Changes to an antibody Fv against a thioesterase superfamily protein

The target is a thioesterase superfamily protein from Gammaproteobacteria: MKYYSRRVIKPEDLNPGQSLFGGRLLSWLDEEAGIFAACQMGSHQLVTRQIRDITFHRPGRQGEVIEFGLALTHTGRTAVTVRCEVRNKQSLAVLATVEAMVFVNLDANGRPSPHKLAPGRRANRVSTPDRKPGL

The starting Fv, with VH and VL each numbered sequentially, was: VH: DVQLQESGPSLVKPSQTLSLTCSVTGDSISDGYWSWIRKFPGNRLEYMGYVDDDGDTYYNPSLKSRISITRDTSKNQYYLDLNSVTTEDTATYYCANLDENYWGQGTLVTVSA VL: DIVLTQSPATLSVTPGNSVSLSCRASQSVSFFLHWYQQKSHESPRLLIKAAKTLESGIPSRFSGSGSGTDFTLSINSVETEDFGMYFCQQSIILPYTFGGGTKLEIK

A model of the two together, with the target as the first chain:
Amino acid sequence: MKYYSRRVIKPEDLNPGQSLFGGRLLSWLDEEAGIFAACQMGSHQLVTRQIRDITFHRPGRQGEVIEFGLALTHTGRTAVTVRCEVRNKQSLAVLATVEAMVFVNLDANGRPSPHKLAPGRRANRVSTPDRKPGL
Amino acid sequence: DVQLQESGPSLVKPSQTLSLTCSVTGDSISDGYWSWIRKFPGNRLEYMGYVDDDGDTYYNPSLKSRISITRDTSKNQYYLDLNSVTTEDTATYYCANLDENYWGQGTLVTVSA
Amino acid sequence: DIVLTQSPATLSVTPGNSVSLSCRASQSVSFFLHWYQQKSHESPRLLIKAAKTLESGIPSRFSGSGSGTDFTLSINSVETEDFGMYFCQQSIILPYTFGGGTKLEIK
């Protein structure tokens, strides 16, 4: 599982209890996993079909940098399933997991359409942008 | 096929610096978390720390300020330096990426006068 | 640090029999508990990820169970290639920690 993107938890992302709002985190998860799934399928249009087994293990706090771990766990004819893990970049403490996010490739008419991945294939490695030099 | 290979001296004298290299092939160390783990005589494993994709580090507090983990992305290598070693630092040292389940073969380092 | 306590320290078994290995955490690790096998002169081999998920290429006779503080690795019908050391490892918080190990040996 590789960790692809990072976000800073900002004041506007908090619930009244001063922790990361679960709905905000879920919106980020859907976005990041959707981009990952689109890249894996070679898709121009997709839809989130299902999100299963979300567990919030630890609250996120303002100023924390979090990162999104993503891996393909299943590849069907028109869909892929992605497992997600969100953790603090500094401490590696896990904030949330999603066991299965299912994305469906769509044709121009919005109907399910075959993608380019073979069924059951593991996630391909995706190169990240060039890294900053060490400090 | 990803391979991690530890290299360095097998014998270090007390008070010296233990220095090891992990050479990585098949994947880039520019991404992810690249760790050092050691196994003492008697089968006790200790997580030592990592260097990440930004060059930031984490060090186990048990090693205090004796540990340094650095990298060279142009060589696709990362390094362990452990200062002021004693006989208690005798162990098999592994480089690893636990997120990807990559492990080196391990190298035994003996600290002895 | 989270202490992982493995028991028993040594387990003698006749091939063909089934065994269970225990790992207990000093505080909850949720399901972020992993099982490794290590044979002499080899690196650790991941068997079970996240308490229950069998790693690719690992025989189905291996299984994991538990969550929170109490975890079990089960080997159904032990084979001669299964003898060696078994470690649990937690990844809920840094520093990651390992159990003291269970040696599985022929009876």
């Amino acid at each position: 599982m590789k960790y692809y993107s990072r976000r800073v938890i900002k004041p506007e992302d908090l619930n009244p209890g001063q922790s990361l709002f679960g709905g905000r985190l879920l919106s980020w998860l859907d976005e990041e996993a959707g981009i990952f799934a689109a890249c894996q399928m070679g898709s121009h249009q997709l839809v989130t079909r299902q999100i299963r087994d979300i567990t919030f293990h630890r609250p996120g706090r303002q100023g924390e940098v979090i990162e999104f771990g993503l891996a393909l766990t299943h590849t069907g004819r028109t869909a892929v399933t992605v497992r997600c893990e969100v953790r603090n970049k500094q401490s590696l403490a896990v904030l949330a997991t999603v066991e299965a996010m299912v994305f469906v490739n769509l044709d121009a008419n919005g109907r399910p359409s075959p993608h380019k991945l073979a069924p059951g294939r593991r996630a391909n490695r995706v190169s990240t942008p060039d890294r900053k030099p060490g400090l | 096929d990803v391979q991690l290979q530890e290299s360095g001296p097998s014998l270090v004298k007390p008070s010296q610096t233990l220095s090891l290299t992990c050479s990585v092939t098949g994947d880039s160390i520019s991404d992810g978390y690249w760790s050092w783990i050691r196994k003492f005589p008697g089968n006790r494993l200790e997580y030592m720390g990592y260097v990440d994709d930004d060059g930031d580090t984490y060090y186990n507090p048990s090693l205090k300020s004796r540990i340094s983990i650095t990298r060279d992305t142009s060589k696709n290598q990362y390094y362990l330096d452990l200062n002021s070693v004693t006989t208690e630092d005798t162990a098999t040292y592994y480089c690893a990426n636990l997120d990807e389940n990559y492990w080196g073969q391990g190298t035994l380092v003996t600290v002895s006068a | 640090d989270i202490v992982l306590t493995q028991s028993p320290a040594t387990l003698s078994v006749t091939p063909g029999n089934s065994v269970s290995l225990s790992c207990r955490a000093s505080q909850s690790v949720s399901f972020f508990l992993h099982w490794y096998q290590q044979k002499s002169h080899e690196s650790p081999r991941l068997l079970i990820k996240a308490a229950k998920t069998l790693e690719s290429g690992i025989p189905s006779r291996f299984s994991g169970s538990g969550s929170g503080t109490d975890f079990t690795l089960s080997i159904n019908s032990v084979e001669t290639e299964d003898f060696g050391m078994y470690f649990c490892q937690q990844s809920i918080i840094l520093p990651y920690t390992f159990g003291g190990g269970t040696k599985l040996e022929i009876k």

All structures and changes in binding described here were predicted by computation, and none was measured.

Design 1. VH Y33D and VL F32N were applied to the starting Fv, the first reference, and the predicted effect was strongly negative. VH Y33, in CDR-H1, had hydrogen-bonded to target E67 and K89 and packed against E67, R87 and L92. VL F32, in CDR-L1, had rested on target H57 and V94. The variant could not be placed reliably, so its contacts were unknown. Both rings gave way to short polar groups, which plausibly cost packing, and the aspartate may also have been repelled by target E67.

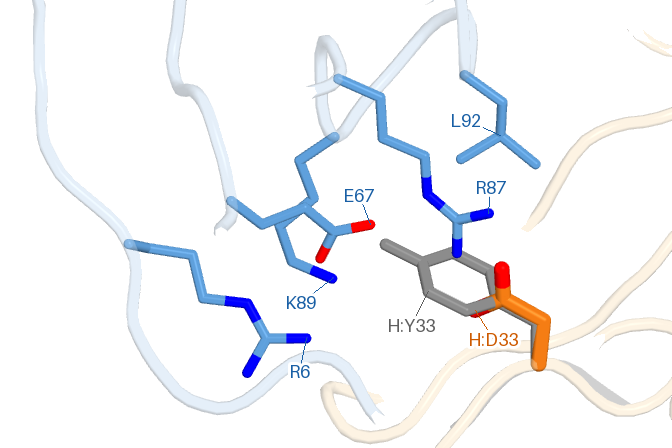
VH Y33D overlaid on the reference pose near target R6, E67, R87, K89 and L92, with the old side chain gray, the new one orange and target residues blue. Each close-up shows one of several predicted models, with close polar atoms joined by dashes; the text follows the consensus of the predictions, so the two can differ.

Design 2. VL L94V with VL Y96H had a negative predicted effect. In CDR-L3, VL L94 had packed against the target loop residues S91 and L92, while VL Y96 only grazed target L92. No dependable pose emerged. Histidine is smaller and more polar than tyrosine and may have been a poorer neighbour for that leucine, but its effect could not be separated from the valine's.

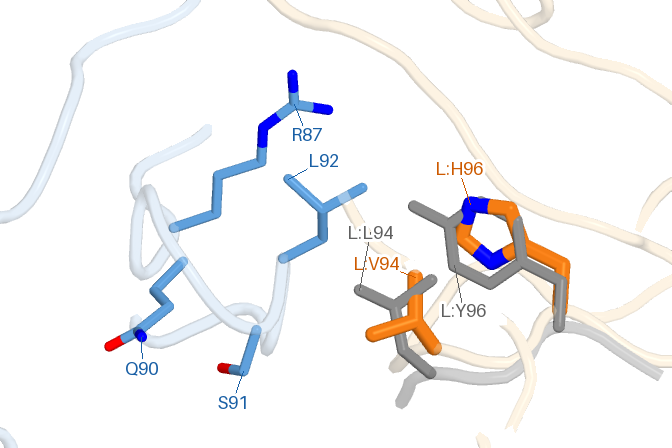
VL L94V and Y96H with target R87, Q90, S91 and L92.

Design 3. For VH S30F plus VH D52E, the predicted effect was strongly negative. VH S30 had made no lasting contact, whereas VH D52 in CDR-H2 had formed a salt bridge with target K89. Glutamate keeps the charge but carries it one carbon further out, which might have spoiled that pairing. The bulky phenylalanine could equally have disturbed CDR-H1, and the model was too uncertain to tell.

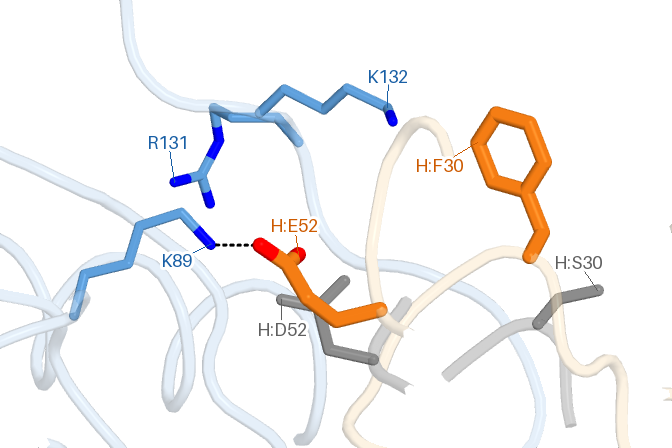
VH D52E and S30F with target K89, R131 and K132.

Design 4. Combining VH D27Q, VH D99S and VL F32R gave a large negative predicted effect. VH D27 had formed salt bridges with target K2 and R125. VH D99, in CDR-H3, had paired with target R87, packed on Y3 and made a backbone hydrogen bond with M1. No trustworthy pose was found, but removing two acids and putting arginine in place of the VL F32 ring made the binder more positive, probably a poor match for so basic a surface.

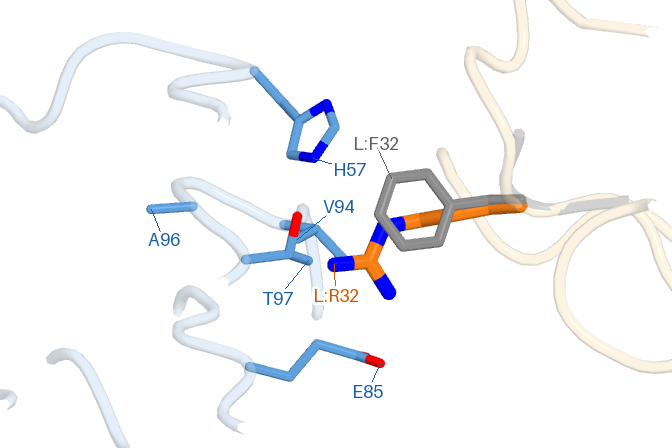
VL F32R overlaid on the reference pose near target H57, E85, V94 and T97.

Design 5. VH S30G and VL F32Y came next, with a negative predicted effect. The variant's position on the target was unresolved. Tyrosine kept the ring that had lain against target H57 and V94, but added a hydroxyl that may have lacked room or a partner. VH S30 had no steady contact to lose, although glycine could have loosened its loop.

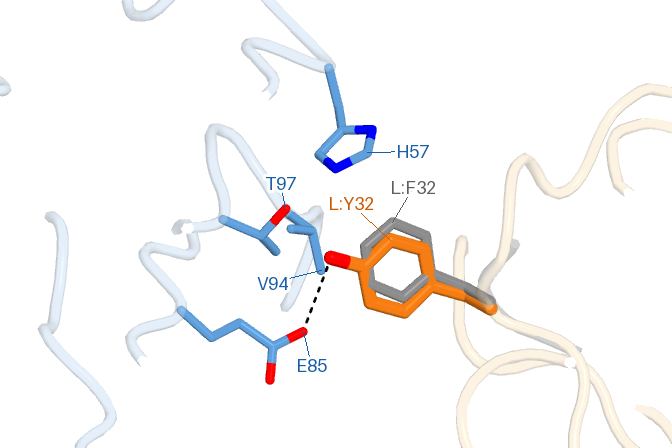
VL F32Y with target H57, E85, V94 and T97.

Design 6. With VH N101D and VL L94A, the predicted effect was negative. VH N101 in CDR-H3 had not engaged the target consistently, and the aspartate added another charge directly after VH D99 and E100. Alanine removed most of the side chain that had touched target S91 and L92. Without a reliable pose, neither change could be singled out as the cause.

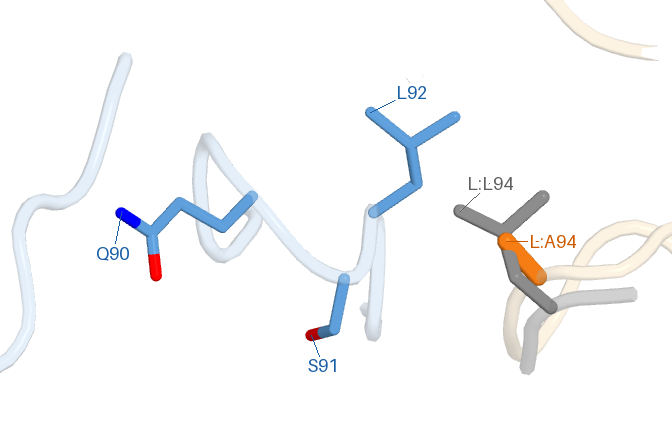
VL L94A with target Q90, S91 and L92.

Design 7. The pair VH Y50W and VL S91D had a strongly negative predicted effect. Both positions bordered target L92, which VH Y50 had packed against and VL S91 had only brushed. The complex was not modelled with confidence. Tryptophan may have crowded the leucine, and a carboxylate beside a hydrophobic side chain can be costly because it must shed water.

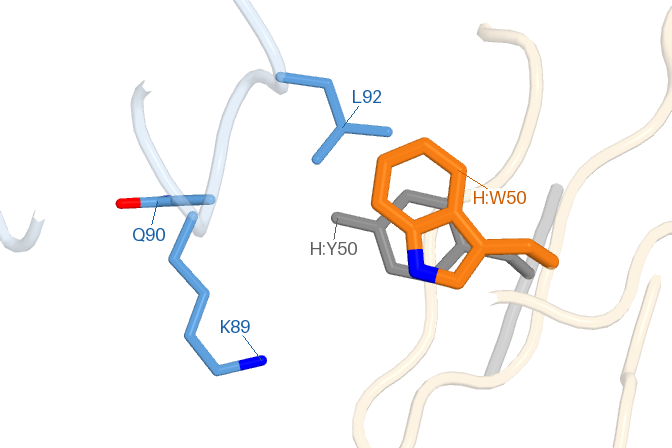
VH Y50W with target K89, Q90 and L92.

Design 8. VH I29R, VL F31W and VL L94F were tried together, and the predicted effect was large and negative. VH I29 had no regular target contact, VL F31 had just reached target H57, and VL L94 had lain against target S91 and L92. Every replacement was larger than the original, so crowding was a possible cause, though no convincing pose was available to check. A hydrophobic residue at VH 29 also commonly anchors CDR-H1, a role that suits arginine poorly.

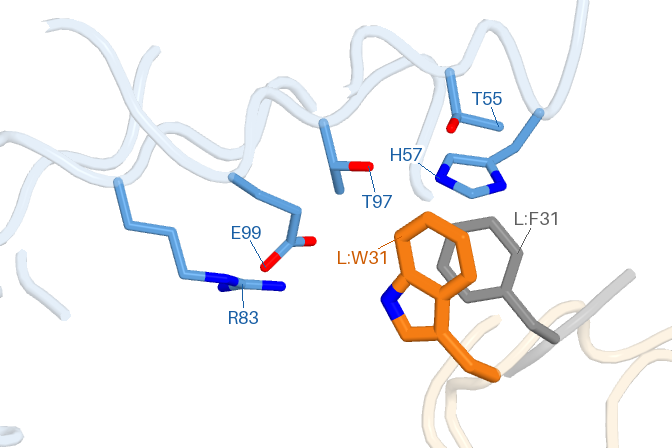
VL F31W with target T55, H57, R83, T97 and E99.

Design 9. A strongly negative predicted effect followed VH E100D, VH Y102H and VL F32Y. In CDR-H3, VH E100 had formed salt bridges with target K2 and R125, and VH Y102 had hydrogen-bonded to and packed on R125. The new arrangement was uncertain, but the shorter side chains might have fallen short of those partners. VL F32Y again altered the ring facing target H57 and V94, and again it was not tested alone.

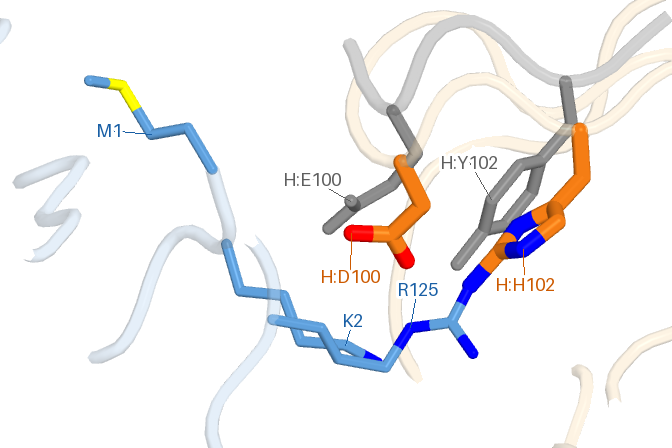
VH E100D and Y102H with target M1, K2 and R125.

Design 10. For VH S30Y, VH D99L and VL F31H, the predicted effect was strongly negative. Neither VH S30 nor VL F31 had contributed much direct contact, so the clearest chemical loss was at VH D99. Leucine resembles aspartate in shape but cannot form its salt bridge with target R87. That explanation remained an inference, since the variant had no credible pose.

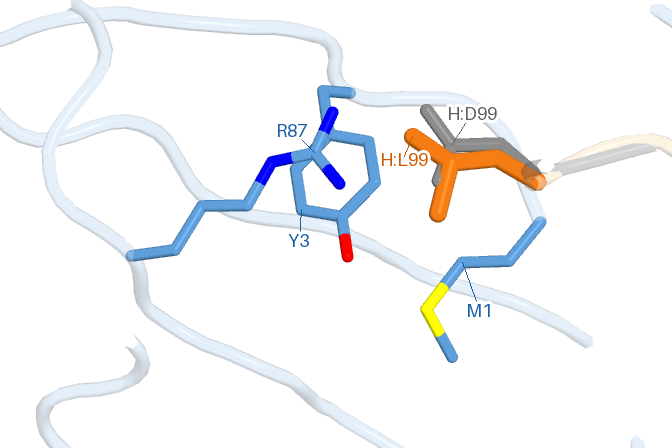
VH D99L overlaid on the reference pose near target M1, Y3 and R87.

Design 11. VH I29V, VH D54H and VL L94A together had a positive predicted effect, and this design became the reference. The pose shifted. VH 54 exchanged its salt bridge with target K89 for a hydrogen bond to target R6. VL A94 still packed on target L92 and gained a backbone hydrogen bond with target S91, while VH V29 stayed out of contact. Elsewhere, VH D56 paired with target K89, VH Y50 bonded to that lysine's backbone, and VL I92 made a backbone hydrogen bond with target V94. VH D27 lost its salt bridge with target R125, and VH Y33 and D53 lost their bonds to the target K89 side chain. Alanine may have let CDR-L3 approach more closely, but it had also been in design 6, so any benefit seemed to depend on the accompanying changes.

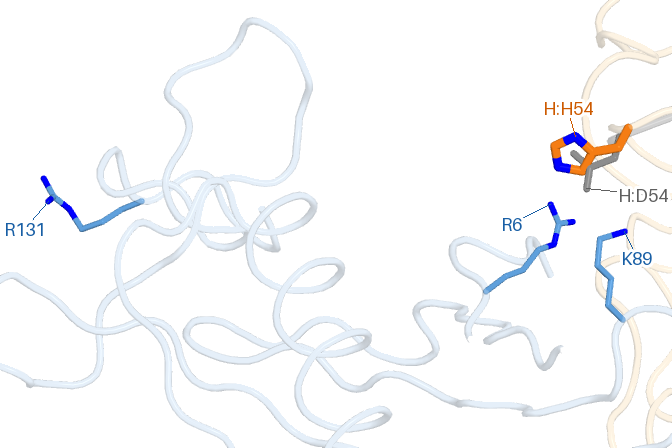
VH D54H with target R6, K89 and R131.

Design 12. VH D99S and VL Y96V produced a strongly negative predicted effect, and no reliable pose. In the new reference, VH D99 still paired with target R87 and VL Y96 packed on target L92. Serine removed the charge and valine removed the ring. Every replacement of VH D99 had now fared badly, which suggested that the acid mattered, although other changes always came with it.

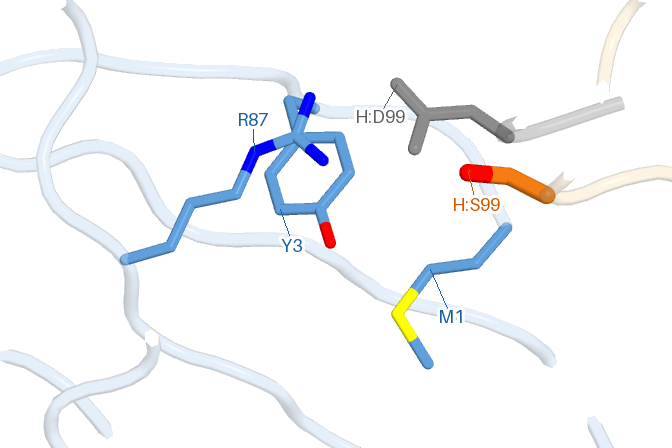
VH D99S with target M1, Y3 and R87.

Design 13. With VH Y33K and VL V29I, the predicted effect was positive, and both were carried forward. The tyrosine's hydrogen bond to target E67 became a salt bridge, while the lysine kept the packing on target R87 and L92 and the bond to the K89 backbone. Its long chain apparently stood in for the ring, and the charge pairing may have outweighed repulsion from nearby target R6 and R87. VL I29 made no steady contact, but VL F31 now packed on target H57 and VL I92 stopped packing on target V94, so the second change may have contributed indirectly.

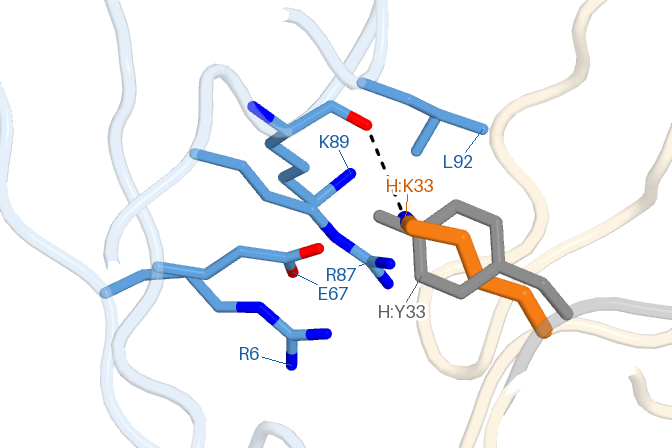
VH Y33K with target R6, E67, R87, K89 and L92.

Design 14. VH H54D plus VL I93E left predicted binding essentially unchanged, and neither was kept. VH 54 gave up its hydrogen bond to target R6 and regained the salt bridge with K89. VL E93 still packed on target A93 and added a salt bridge with R58. VH D52 also paired with target R6, but lay close to the like-charged target E67. The new charge pairs brought no net gain, perhaps because exposed salt bridges barely repay the water they displace.

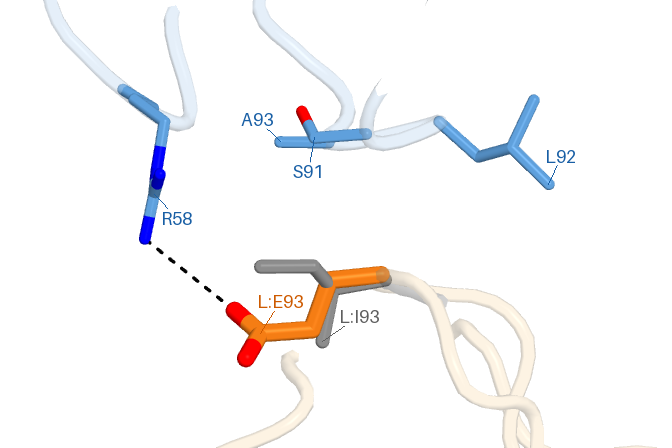
VL I93E with target R58, S91, L92 and A93.

Design 15. The predicted effect of VH D31S, VH K33Y and VL I93T was strongly negative. Restoring tyrosine turned the salt bridge with target E67 back into a hydrogen bond and lost the bond to the K89 backbone. VH 31 went from no steady contact to skimming target K2, VL T93 still packed on target A93, and VH T57 lost a backbone hydrogen bond to target Q90. This fitted a preference for lysine at VH 33, though removing an acid at VH 31 or making VL 93 less hydrophobic could also have hurt.

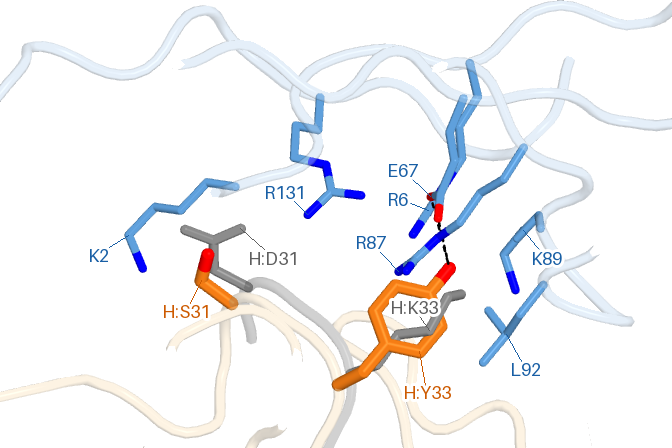
VH K33Y and D31S with target K2, R6, E67, R87, K89, L92 and R131.

Design 16. VH Y58F and VL Y96W had a large negative predicted effect. VH 58 touched target Q90 only lightly before and after, and VL 96 packed on target L92 with either ring, so the contacts did not explain the drop. Both changes removed a tyrosine hydroxyl, and tryptophan added bulk, either of which might have mattered.

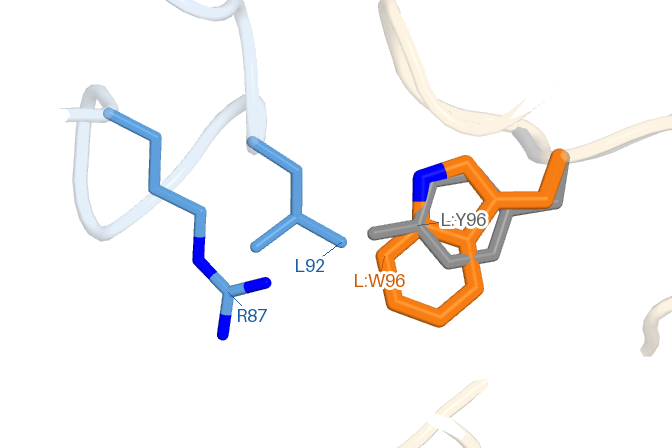
VL Y96W with target R87 and L92.

Design 17. For VL S30T with VL A94G, the predicted effect was positive, making this the reference. Where serine had hardly reached target H57, threonine hydrogen-bonded to it and packed against it, plausibly helped by its extra methyl group. VL G94 lost the packing on target L92 but kept the backbone bond with target S91, suggesting that the main chain mattered most there. VH K33 traded packing on target R87 for Y3, also moving clear of the arginine's charge. VH D52 gained a salt bridge with target R6 while nearing E67, and VH D27 lost its salt bridge with target K2.

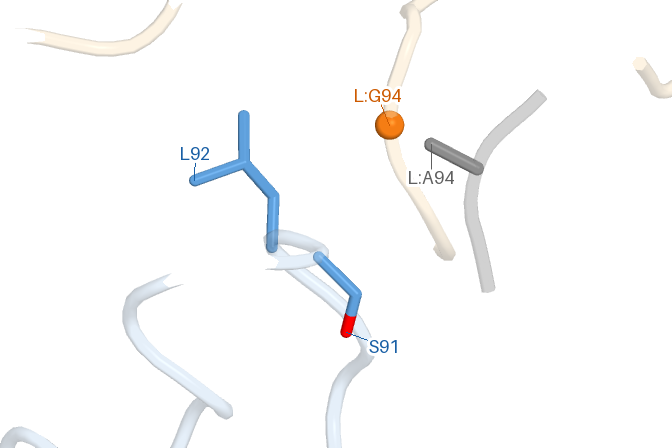
VL A94G with target S91 and L92.

Design 17 was the best overall, with far better predicted binding than the start and a moderately confident modelled interface. It carried VH I29V, Y33K and D54H, and VL V29I, S30T and L94G, none of which was tested alone.

Its sequence was: VH: DVQLQESGPSLVKPSQTLSLTCSVTGDSVSDGKWSWIRKFPGNRLEYMGYVDDHGDTYYNPSLKSRISITRDTSKNQYYLDLNSVTTEDTATYYCANLDENYWGQGTLVTVSA VL: DIVLTQSPATLSVTPGNSVSLSCRASQSITFFLHWYQQKSHESPRLLIKAAKTLESGIPSRFSGSGSGTDFTLSINSVETEDFGMYFCQQSIIGPYTFGGGTKLEIK

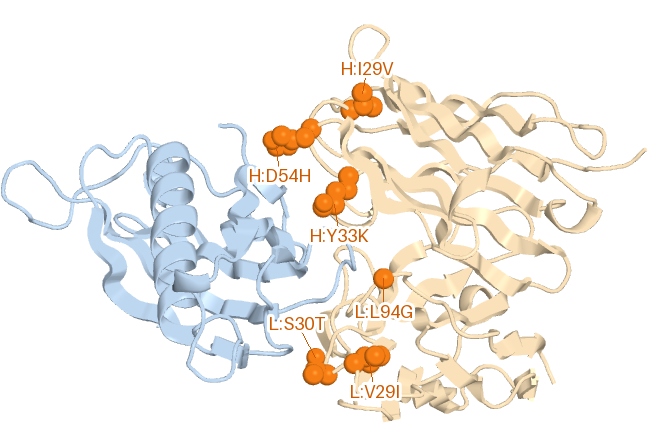
The final complex, with the target pale blue, the binder pale orange and side chains that differ from the start shown as orange spheres.

For this target, the predictions favored an acidic VH surface with one well-placed positive charge. VH D52, D53 and D56 served target R6 and K89, with VH H54 also bonding to R6. VH E100 paired with target K2, VH D31 with K132, and lysine at VH 33 with E67. Tyrosines at VH 50, VH 58 and VL 96 surrounded target L92, and VL Y96 also hydrogen-bonded to target R87. On the VL side, the favored residues were threonine at 30 and phenylalanine at 32 against target H57, with the ring also covering target E85, V94 and T97. A small residue at VL 94 suited the final pose, in which CDR-L3 made backbone bonds to target S91 and V94.

With the caveat that changes always came in groups, the predictions argued against tryptophan around target L92, replacing VL F32 or Y96, and aspartate at VH 33. They also favored keeping the CDR-H3 acids, although VH D99 was not among the final model's main contacts. Adding salt bridges did not in itself guarantee better predicted binding.